Interviewer: Which residue stands out at this site?

Designer: A phenylalanine, set among leucines and isoleucines in a helical patch with charged edges. The target is a MarR-type helix-turn-helix protein from an unclassified Chryseobacterium. Every structure and effect on binding here comes from computation, not experiment.

Interviewer: Here is the target: MEDVQSDLLIFKLIYNYRRLIDHFGATEINILTDIKPTHIPYFMSIGHQGISNCNLLKEIKVTRQGVSKAVKELENKGMIYTAKNEDDARSMMIFLTEDGKKLYEILGKLFGAVTKEYVNLLGKNKYTELLNSLSTIISFHDKPTSRYEQLLEK

And the starting minibinder, 86 residues long: SYENNEEAVDNIVDVLDDLLESGIEPDIAVKVAEILYKFAGLDKLDSKEINRIMLDKMIKVLEKYKVKESELGDREKKFLDYLENN

Co-folded model of the target and the binder:
């Protein structure tokens, strides 16, 4: 039977990885851009095709207020723009500007090389299994708010 | 190991080549190379041999794309100087 320290290991490892990568982003990515490290995943979700504001909210896994603030900051920095959704006039599409696309391409090359380092460290099979395992665990927790949870709000 | 570190250098130099081929400004491309150098931990390795290999390969790529010194900022020049002297 695993002891309590072993049972906590996954939480410690995820916390440590996030902290180390966020710290690296905050200290090193600043030489490329003044975009916050926590806003970089927005570029991956928007991509060359754009994304609706509703779909962006689903992908980023933060509050609606948090997404709205990040989108406003990115728009103010000239990285994104919004337009009417041709399929649904009540929602908005979010697109990269030309400056946003340039940064997206640079970040793509950067993170591509990061991935190669992880593959060099772990091997392709172990790296793929890691991604699959994390995706499965995230999907397990990524559920709509239940009626019971809504009843308990505030 | 030394083999992993040389592969890290090659991956970084490949990114530099790709960025310059794509028309990205040389100062940005070298900044990306510096970021990857630190991410791979090569800055903590304190290996004159690895730094020399990195510099030699980076210079060849910069020459391939005819990058002029005036296209590099102070930070990029400091990075190249660090690789040369450490």
């Amino acid at each position: 039977m695993e002891d309590v320290q072993s049972d906590l290991l996954i939480f410690k490892l995820i916390y440590n990885y996030r902290r180390l990568i966020d710290h690296f982003g905050a200290t090193e990515i600043n030489i490329l851009t003044d975009i916050k490290p926590t806003h970089i995943p927005y570029f991956m979700s928007i991509g060359h095709q754009g994304i609706s504001n509703c779909n962006l909210l689903k992908e980023i896994k933060v509050t609606r207020q948090g997404v709205s603030k990040a989108v406003k900051e990115l728009e103010n920095k000239g990285m994104i723009y919004t337009a009417k959704n041709e399929d649904d006039a009540r929602s908005m599409m979010i697109f990269l500007t030309e400056d946003g696309k340039k940064l997206y391409e640079i970040l793509g090359k950067l993170f591509g090389a990061v991935t190669k380092e992880y593959v060099n460290l772990l091997g392709k099979n172990k790296y793929t299994e890691l991604l699959n395992s994390l995706s499965t665990i995230i999907s397990f927790h990524d559920k709509p708010t239940s009626r019971y949870e809504q009843l308990l709000e505030k | 190991s030394y083999e992993n570190n040389e592969e890290a250098v090659d991956n970084i130099v490949d990114v530099l080549d790709d960025l310059l081929e794509s028309g990205i400004e040389p100062d940005i491309a070298v900044k990306v190379a510096e970021i990857l150098y630190k991410f791979a931990g090569l800055d903590k390795l304190d290996s004159k041999e690895i730094n020399r290999i990195m510099l030699d390969k980076m210079i060849k790529v910069l020459e391939k794309y005819k990058v002029k010194e005036s296209e590099l900022g102070d930070r990029e020049k400091k990075f190249l100087d660090y690789l040369e002297n450490n």

Any residue numbered above 100 is therefore the target's. Each variant is made from the incumbent, the best design so far, and compared with it.

Take L19M, E25L, I35V and L36Y together. Binder L19 touches K109, E25 forms a salt bridge with K102, and L36 meets L110 and A113. I35 nestles among target F24, E28, I29, I31, L32 and L110. Is tighter binding predicted?

Designer: No, far weaker, and the starting design stays. The complex can't be modelled reliably, so there are no new contacts to read. Removing a charge pair while reshaping the hydrophobic center may be too much, but no single swap can be blamed.

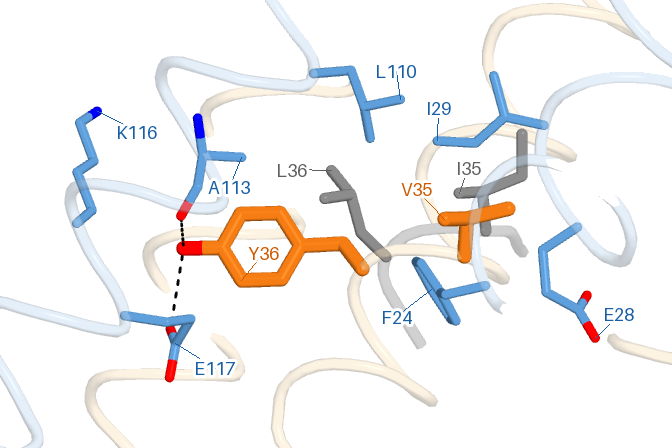
I35V and L36Y near target F24, L110 and A113, with old side chains gray, new ones orange and target residues blue. Each close-up shows one of several predicted models, with close polar atoms joined by dashes; some don't hold up in repeat predictions, and the text doesn't count them.

Interviewer: In the binder's first helix, A8 just grazes E117. Does A8S retain less predicted affinity?

Designer: No, it holds more, and becomes the incumbent. Serine hydrogen-bonds to E117 and N120. Binder A40 also comes against E117, while N11 loses its bond there. A small hydroxyl probably suits this polar edge, adding bonds with little bulk.

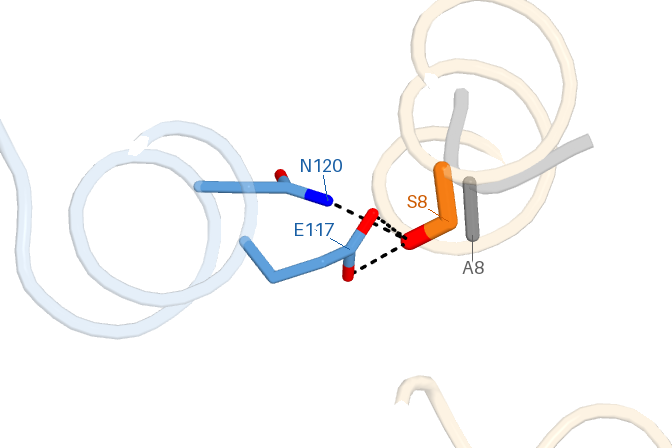
A8S beside target E117 and N120.

Interviewer: Binder L36, in the second helix, rests against L110 and A113. Is predicted binding better after L36F, or not?

Designer: Not. It's worse. The ring touches A113, V114 and E117 but leaves L110. Binder N11 regains its bond to E117, while N4 and S8 lose theirs to N120. Leucine's branched shape seems to fit better.

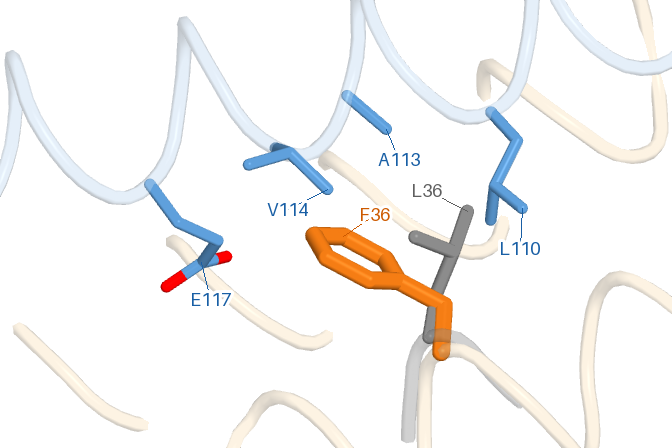
L36F among target L110, A113, V114 and E117.

Interviewer: What about L36Y alone, replacing that same leucine against L110 and A113? Is it expected to bind more tightly?

Designer: No, the prediction is weaker. Tyrosine hydrogen-bonds to E117 and the A113 backbone, yet it also leaves L110. Binder D18 and I24 lose packing too. Both rings miss L110, which suggests that nonpolar fit matters more here than added hydrogen bonds.

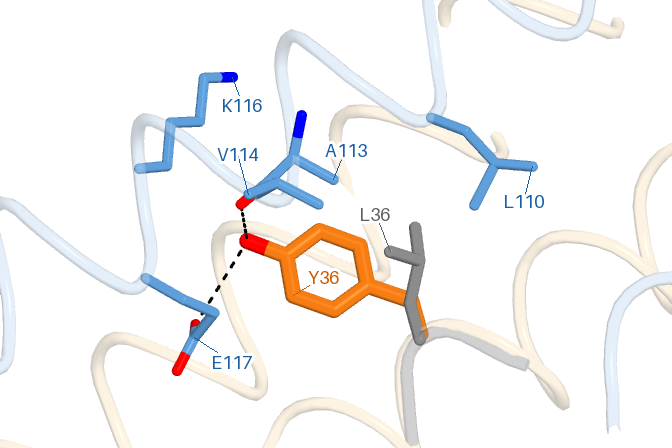
L36Y near target L110, A113 and E117.

Interviewer: Now N4T, E7D, F39L and R75N. Binder N4 and E7 contact N120, F39 lies against target F24, V114, E117 and Y118, and R75 touches target I31. Does the variant retain less affinity in the model?

Designer: Yes, far less. T4 and N75 have no lasting contact, and D7 only brushes N120. L39 keeps target F24 and V114 but misses E117 and Y118. Shorter side chains apparently fall short in several places, though their effects can't be separated.

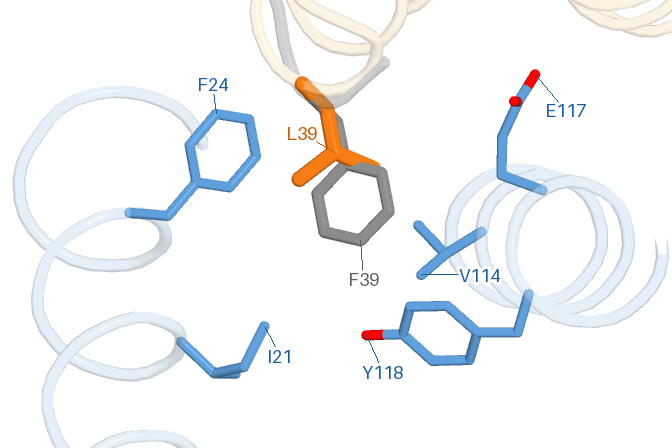
F39L near target F24, V114, E117 and Y118.

Interviewer: Binder K31 leans on target I31. Is computed binding better after K31R, or not?

Designer: Not better; about the same, so lysine stays. Arginine keeps the contact and adds a hydrogen bond to that isoleucine's backbone. Either long side chain seems adequate, perhaps because an exposed bond gains little over bonding to water.

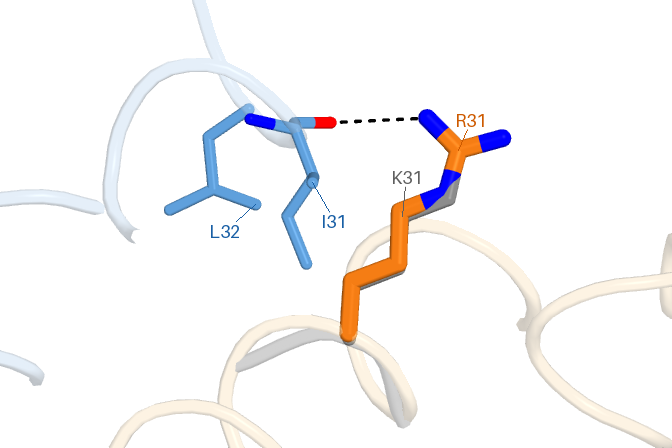
K31R beside target I31 and L32.

Interviewer: In the incumbent, binder I35 touches target F24, E28, I31, L32 and L110. Is I35S predicted to bind more tightly?

Designer: No, more weakly. Serine hydrogen-bonds to target E28, and binder R75 gains a salt bridge there, but the packing against target I31, L32 and L110 disappears. Those polar gains probably can't repay leaving a hydrophobic hollow unfilled.

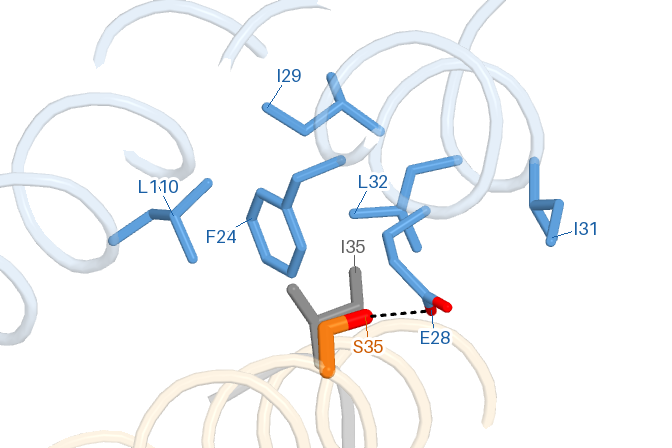
I35S among target F24, E28, I31, L32 and L110.

Interviewer: Binder F39 spans target F24, V114, E117 and Y118. Does F39T retain less predicted affinity?

Designer: Yes, less. Threonine only skims target F24 and V114, and binder N4 and E7 lose hold of N120. It looks too small to cover the surface the ring does.

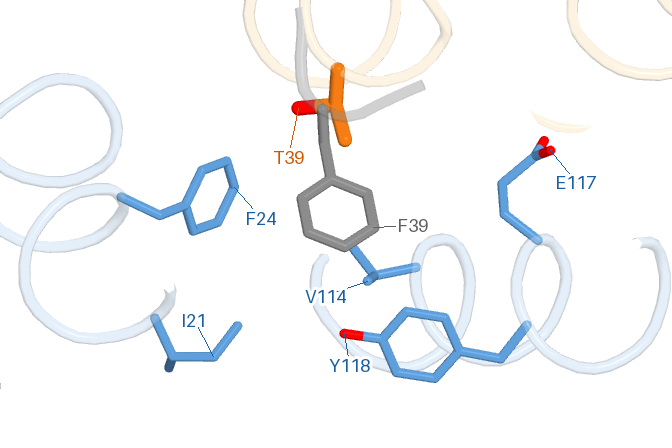
F39T near target F24, V114 and Y118.

Interviewer: Consider S8D, D18N, I24S and A40R. Binder S8 bonds to E117 and N120, D18 pairs with K109, the loop residue I24 touches K102 and I106, and A40 meets E117. Is modelled binding better, or not?

Designer: Not. It's far worse, with no trustworthy placement of the binder. Aspartate could repel E117, asparagine can't form the salt bridge, and serine offers I106 little nonpolar surface. Any of these might contribute, as might arginine's bulk.

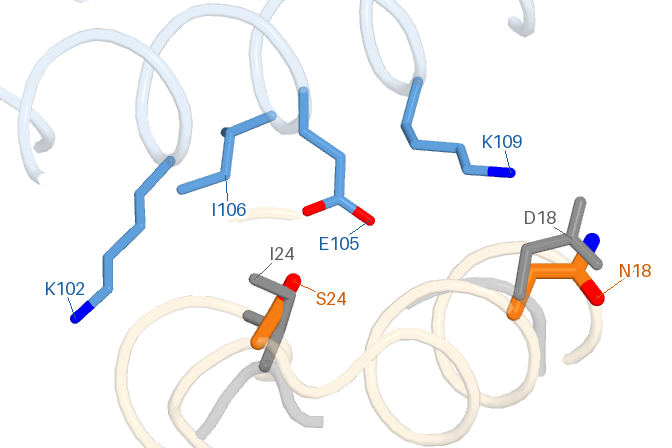
I24S and D18N near target K102, I106 and K109.

Interviewer: Binder N11 sits against K116. Does the model have N11A binding more tightly?

Designer: No, binding is weaker. Alanine hardly reaches K116, and binder N4 and E7 slip away from N120. Asparagine may help seat the first helix along this edge.

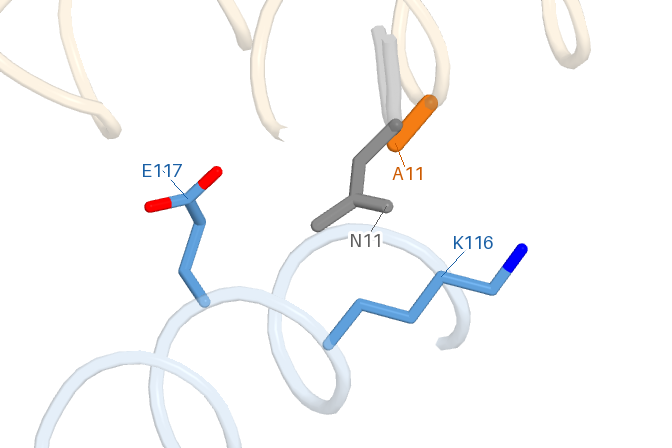
N11A beside target K116 and E117.

Interviewer: Binder D18 lies against K109 and forms a salt bridge with it. Is D18E expected to retain less affinity?

Designer: No, about the same, and aspartate stays. Glutamate preserves both the contact and the bridge. The flexible lysine presumably accommodates either length of acid.

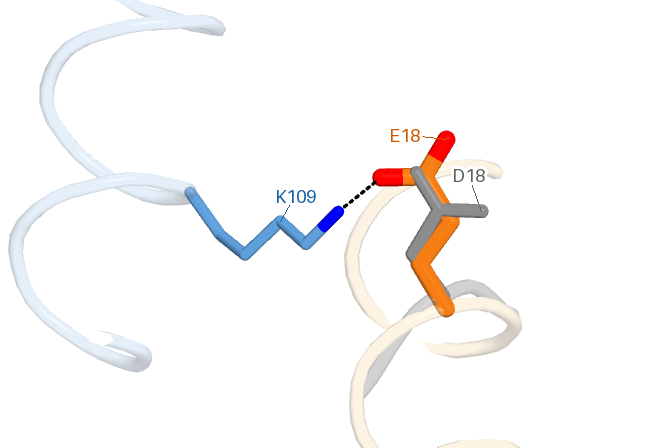
D18E beside target K109.

Interviewer: Back to binder F39, against target F24, V114, E117 and Y118. Is predicted binding better after F39Q, or not?

Designer: Not. It's worse. Glutamine keeps only target F24, and binder N4 and E7 again lose N120. Like threonine, it covers less of the patch, so a broad nonpolar face is probably what this position needs.

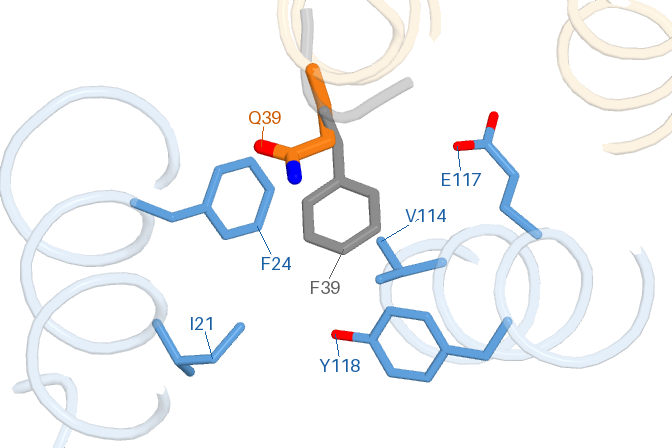
F39Q near target F24, V114 and Y118.

Interviewer: And N11Q, lengthening the binder's asparagine that touches K116? Is tighter binding predicted?

Designer: No, weaker. Glutamine keeps K116 and hydrogen-bonds to N120, but binder N4 and S8 lose their bonds to N120. With a shorter and a longer residue both faring worse, asparagine's size seems well matched.

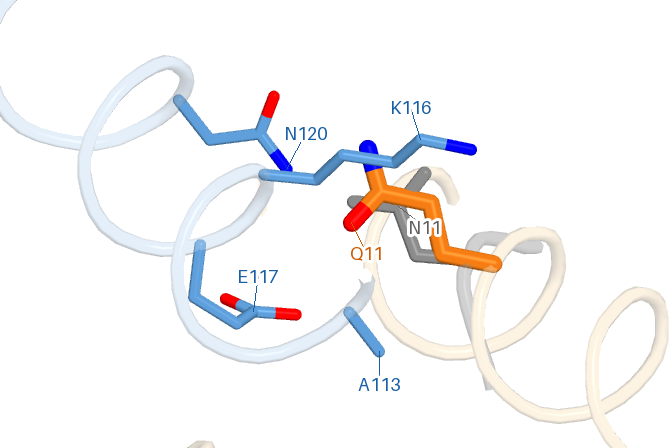
N11Q among target A113, K116, E117 and N120.

Interviewer: Next come E7K, L55R, D56E and K66D. Binder E7 touches N120. L55 and D56, in the third helix, and K66, in a loop, make no regular target contact. Does this variant retain less computed affinity?

Designer: No, it holds more, and all four swaps enter the incumbent. K7 still touches N120, and the others remain out of contact. Binder N11 now rests on A113 and hydrogen-bonds to its backbone and to E117, while N4 and S8 lose their bonds to N120, so those aren't indispensable. A positive charge near E117 might help, but no swap can claim the credit alone.

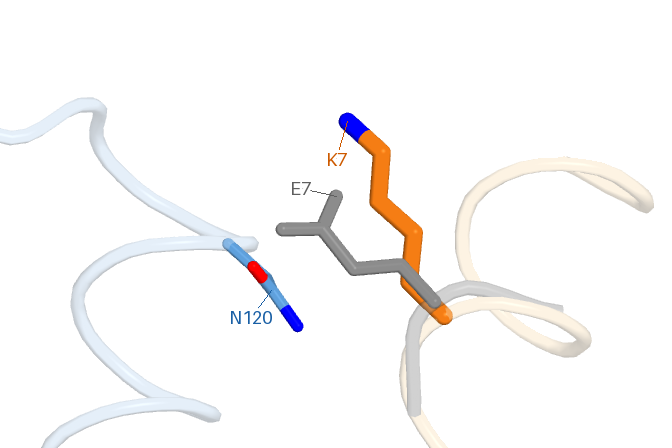
E7K beside target N120.

Interviewer: Take L19I, I28L, V32M and R75K. Binder L19 touches I106 and K109, I28 touches I106, V32 meets target L32, and R75 meets target I31. Is predicted binding better, or not?

Designer: Not. It's worse. Binder M32 extends to I106 and L110, and L28 keeps I106, but I19 loses it and K75 has no stable contact. Binder I24 also leaves I106, and the E25 bridge to K102 breaks. These conservative swaps may together crowd the area around I106.

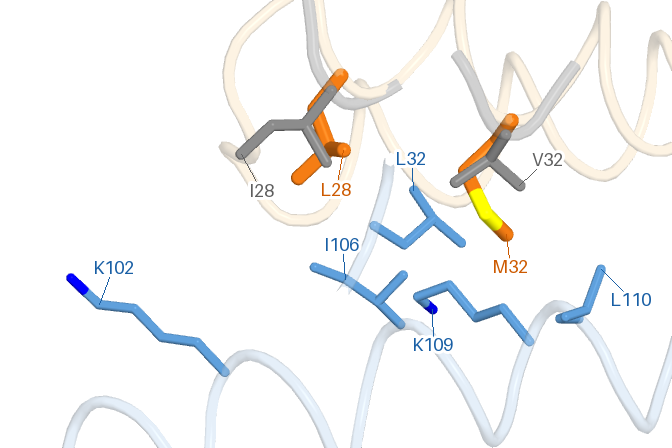
V32M and I28L near target L32, I106 and L110.

Interviewer: Binder S22 hydrogen-bonds to E105. Is S22M modelled as binding more tightly?

Designer: No, it's essentially unchanged, so serine stays. Methionine trades the bond for packing along E105 and K109, apparently an even exchange at this rim.

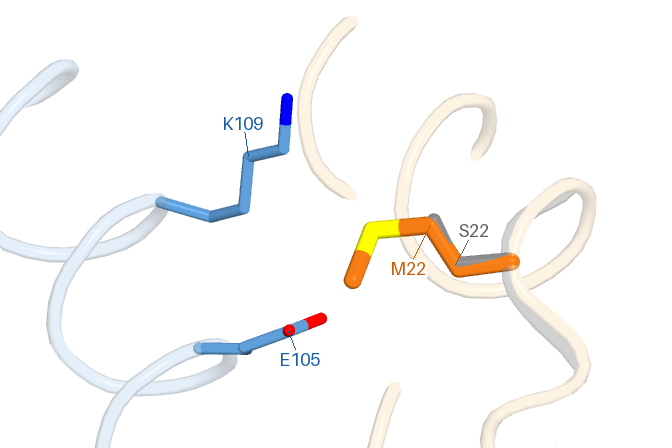
S22M beside target E105 and K109.

Interviewer: Binder V30, in the second helix, has no consistent contact with the target. Does V30L retain less predicted affinity?

Designer: No, it holds more, and the swap is kept. Leucine makes no lasting contact either, so the interface doesn't explain the gain. It might stabilize the binder, since leucine favors helices more than valine does.

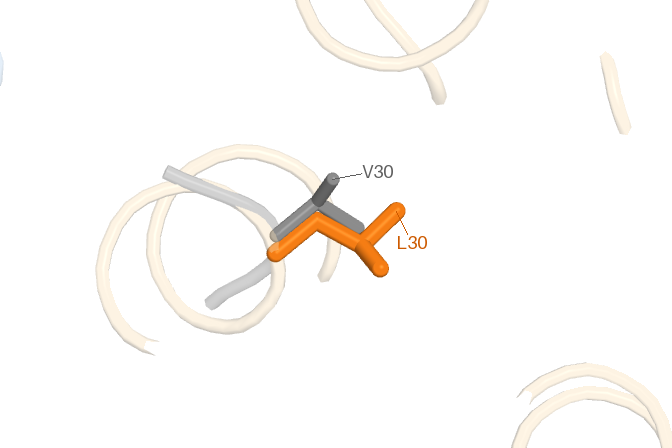
V30L, with no target residue close enough to be drawn.

Interviewer: Which design comes out best overall?

Designer: That one, carrying E7K, A8S, V30L, L55R, D56E and K66D. Its modelled interface is confident, and its predicted binding is far better than the starting design's.

The final sequence: SYENNEKSVDNIVDVLDDLLESGIEPDIALKVAEILYKFAGLDKLDSKEINRIMREKMIKVLEKYDVKESELGDREKKFLDYLENN

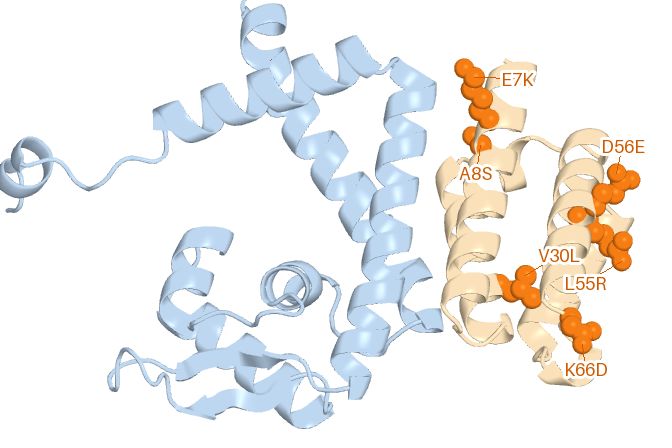
The whole final complex, with the target pale blue, the binder pale orange and side chains that differ from the start as orange spheres.

Interviewer: So what does this target want from a binder?

Designer: The predictions favor a well-fitted hydrophobic center on the binder's second helix: branched, nonpolar I35 against target F24, I31, L32 and L110; leucine at 36 against L110 and A113; and a phenylalanine ring at 39 reaching target F24, V114 and Y118. Binder I24, I28 and V32 extend that surface over target I106 and L32, though none is tested alone.

At the polar edge, they favor the binder's small S8 hydroxyl by E117 and its N11 amide by A113, K116 and E117. Either acid serves at binder 18, facing K109, and positions 22 and 31 tolerate the alternatives tried. Binder E25 and K38 keep salt bridges with target K102 and E28.

They disfavor rings at binder 36, small or polar replacements at 35 and 39, and shortening or lengthening N11. Above all, they argue against giving up central nonpolar packing for an extra hydrogen bond.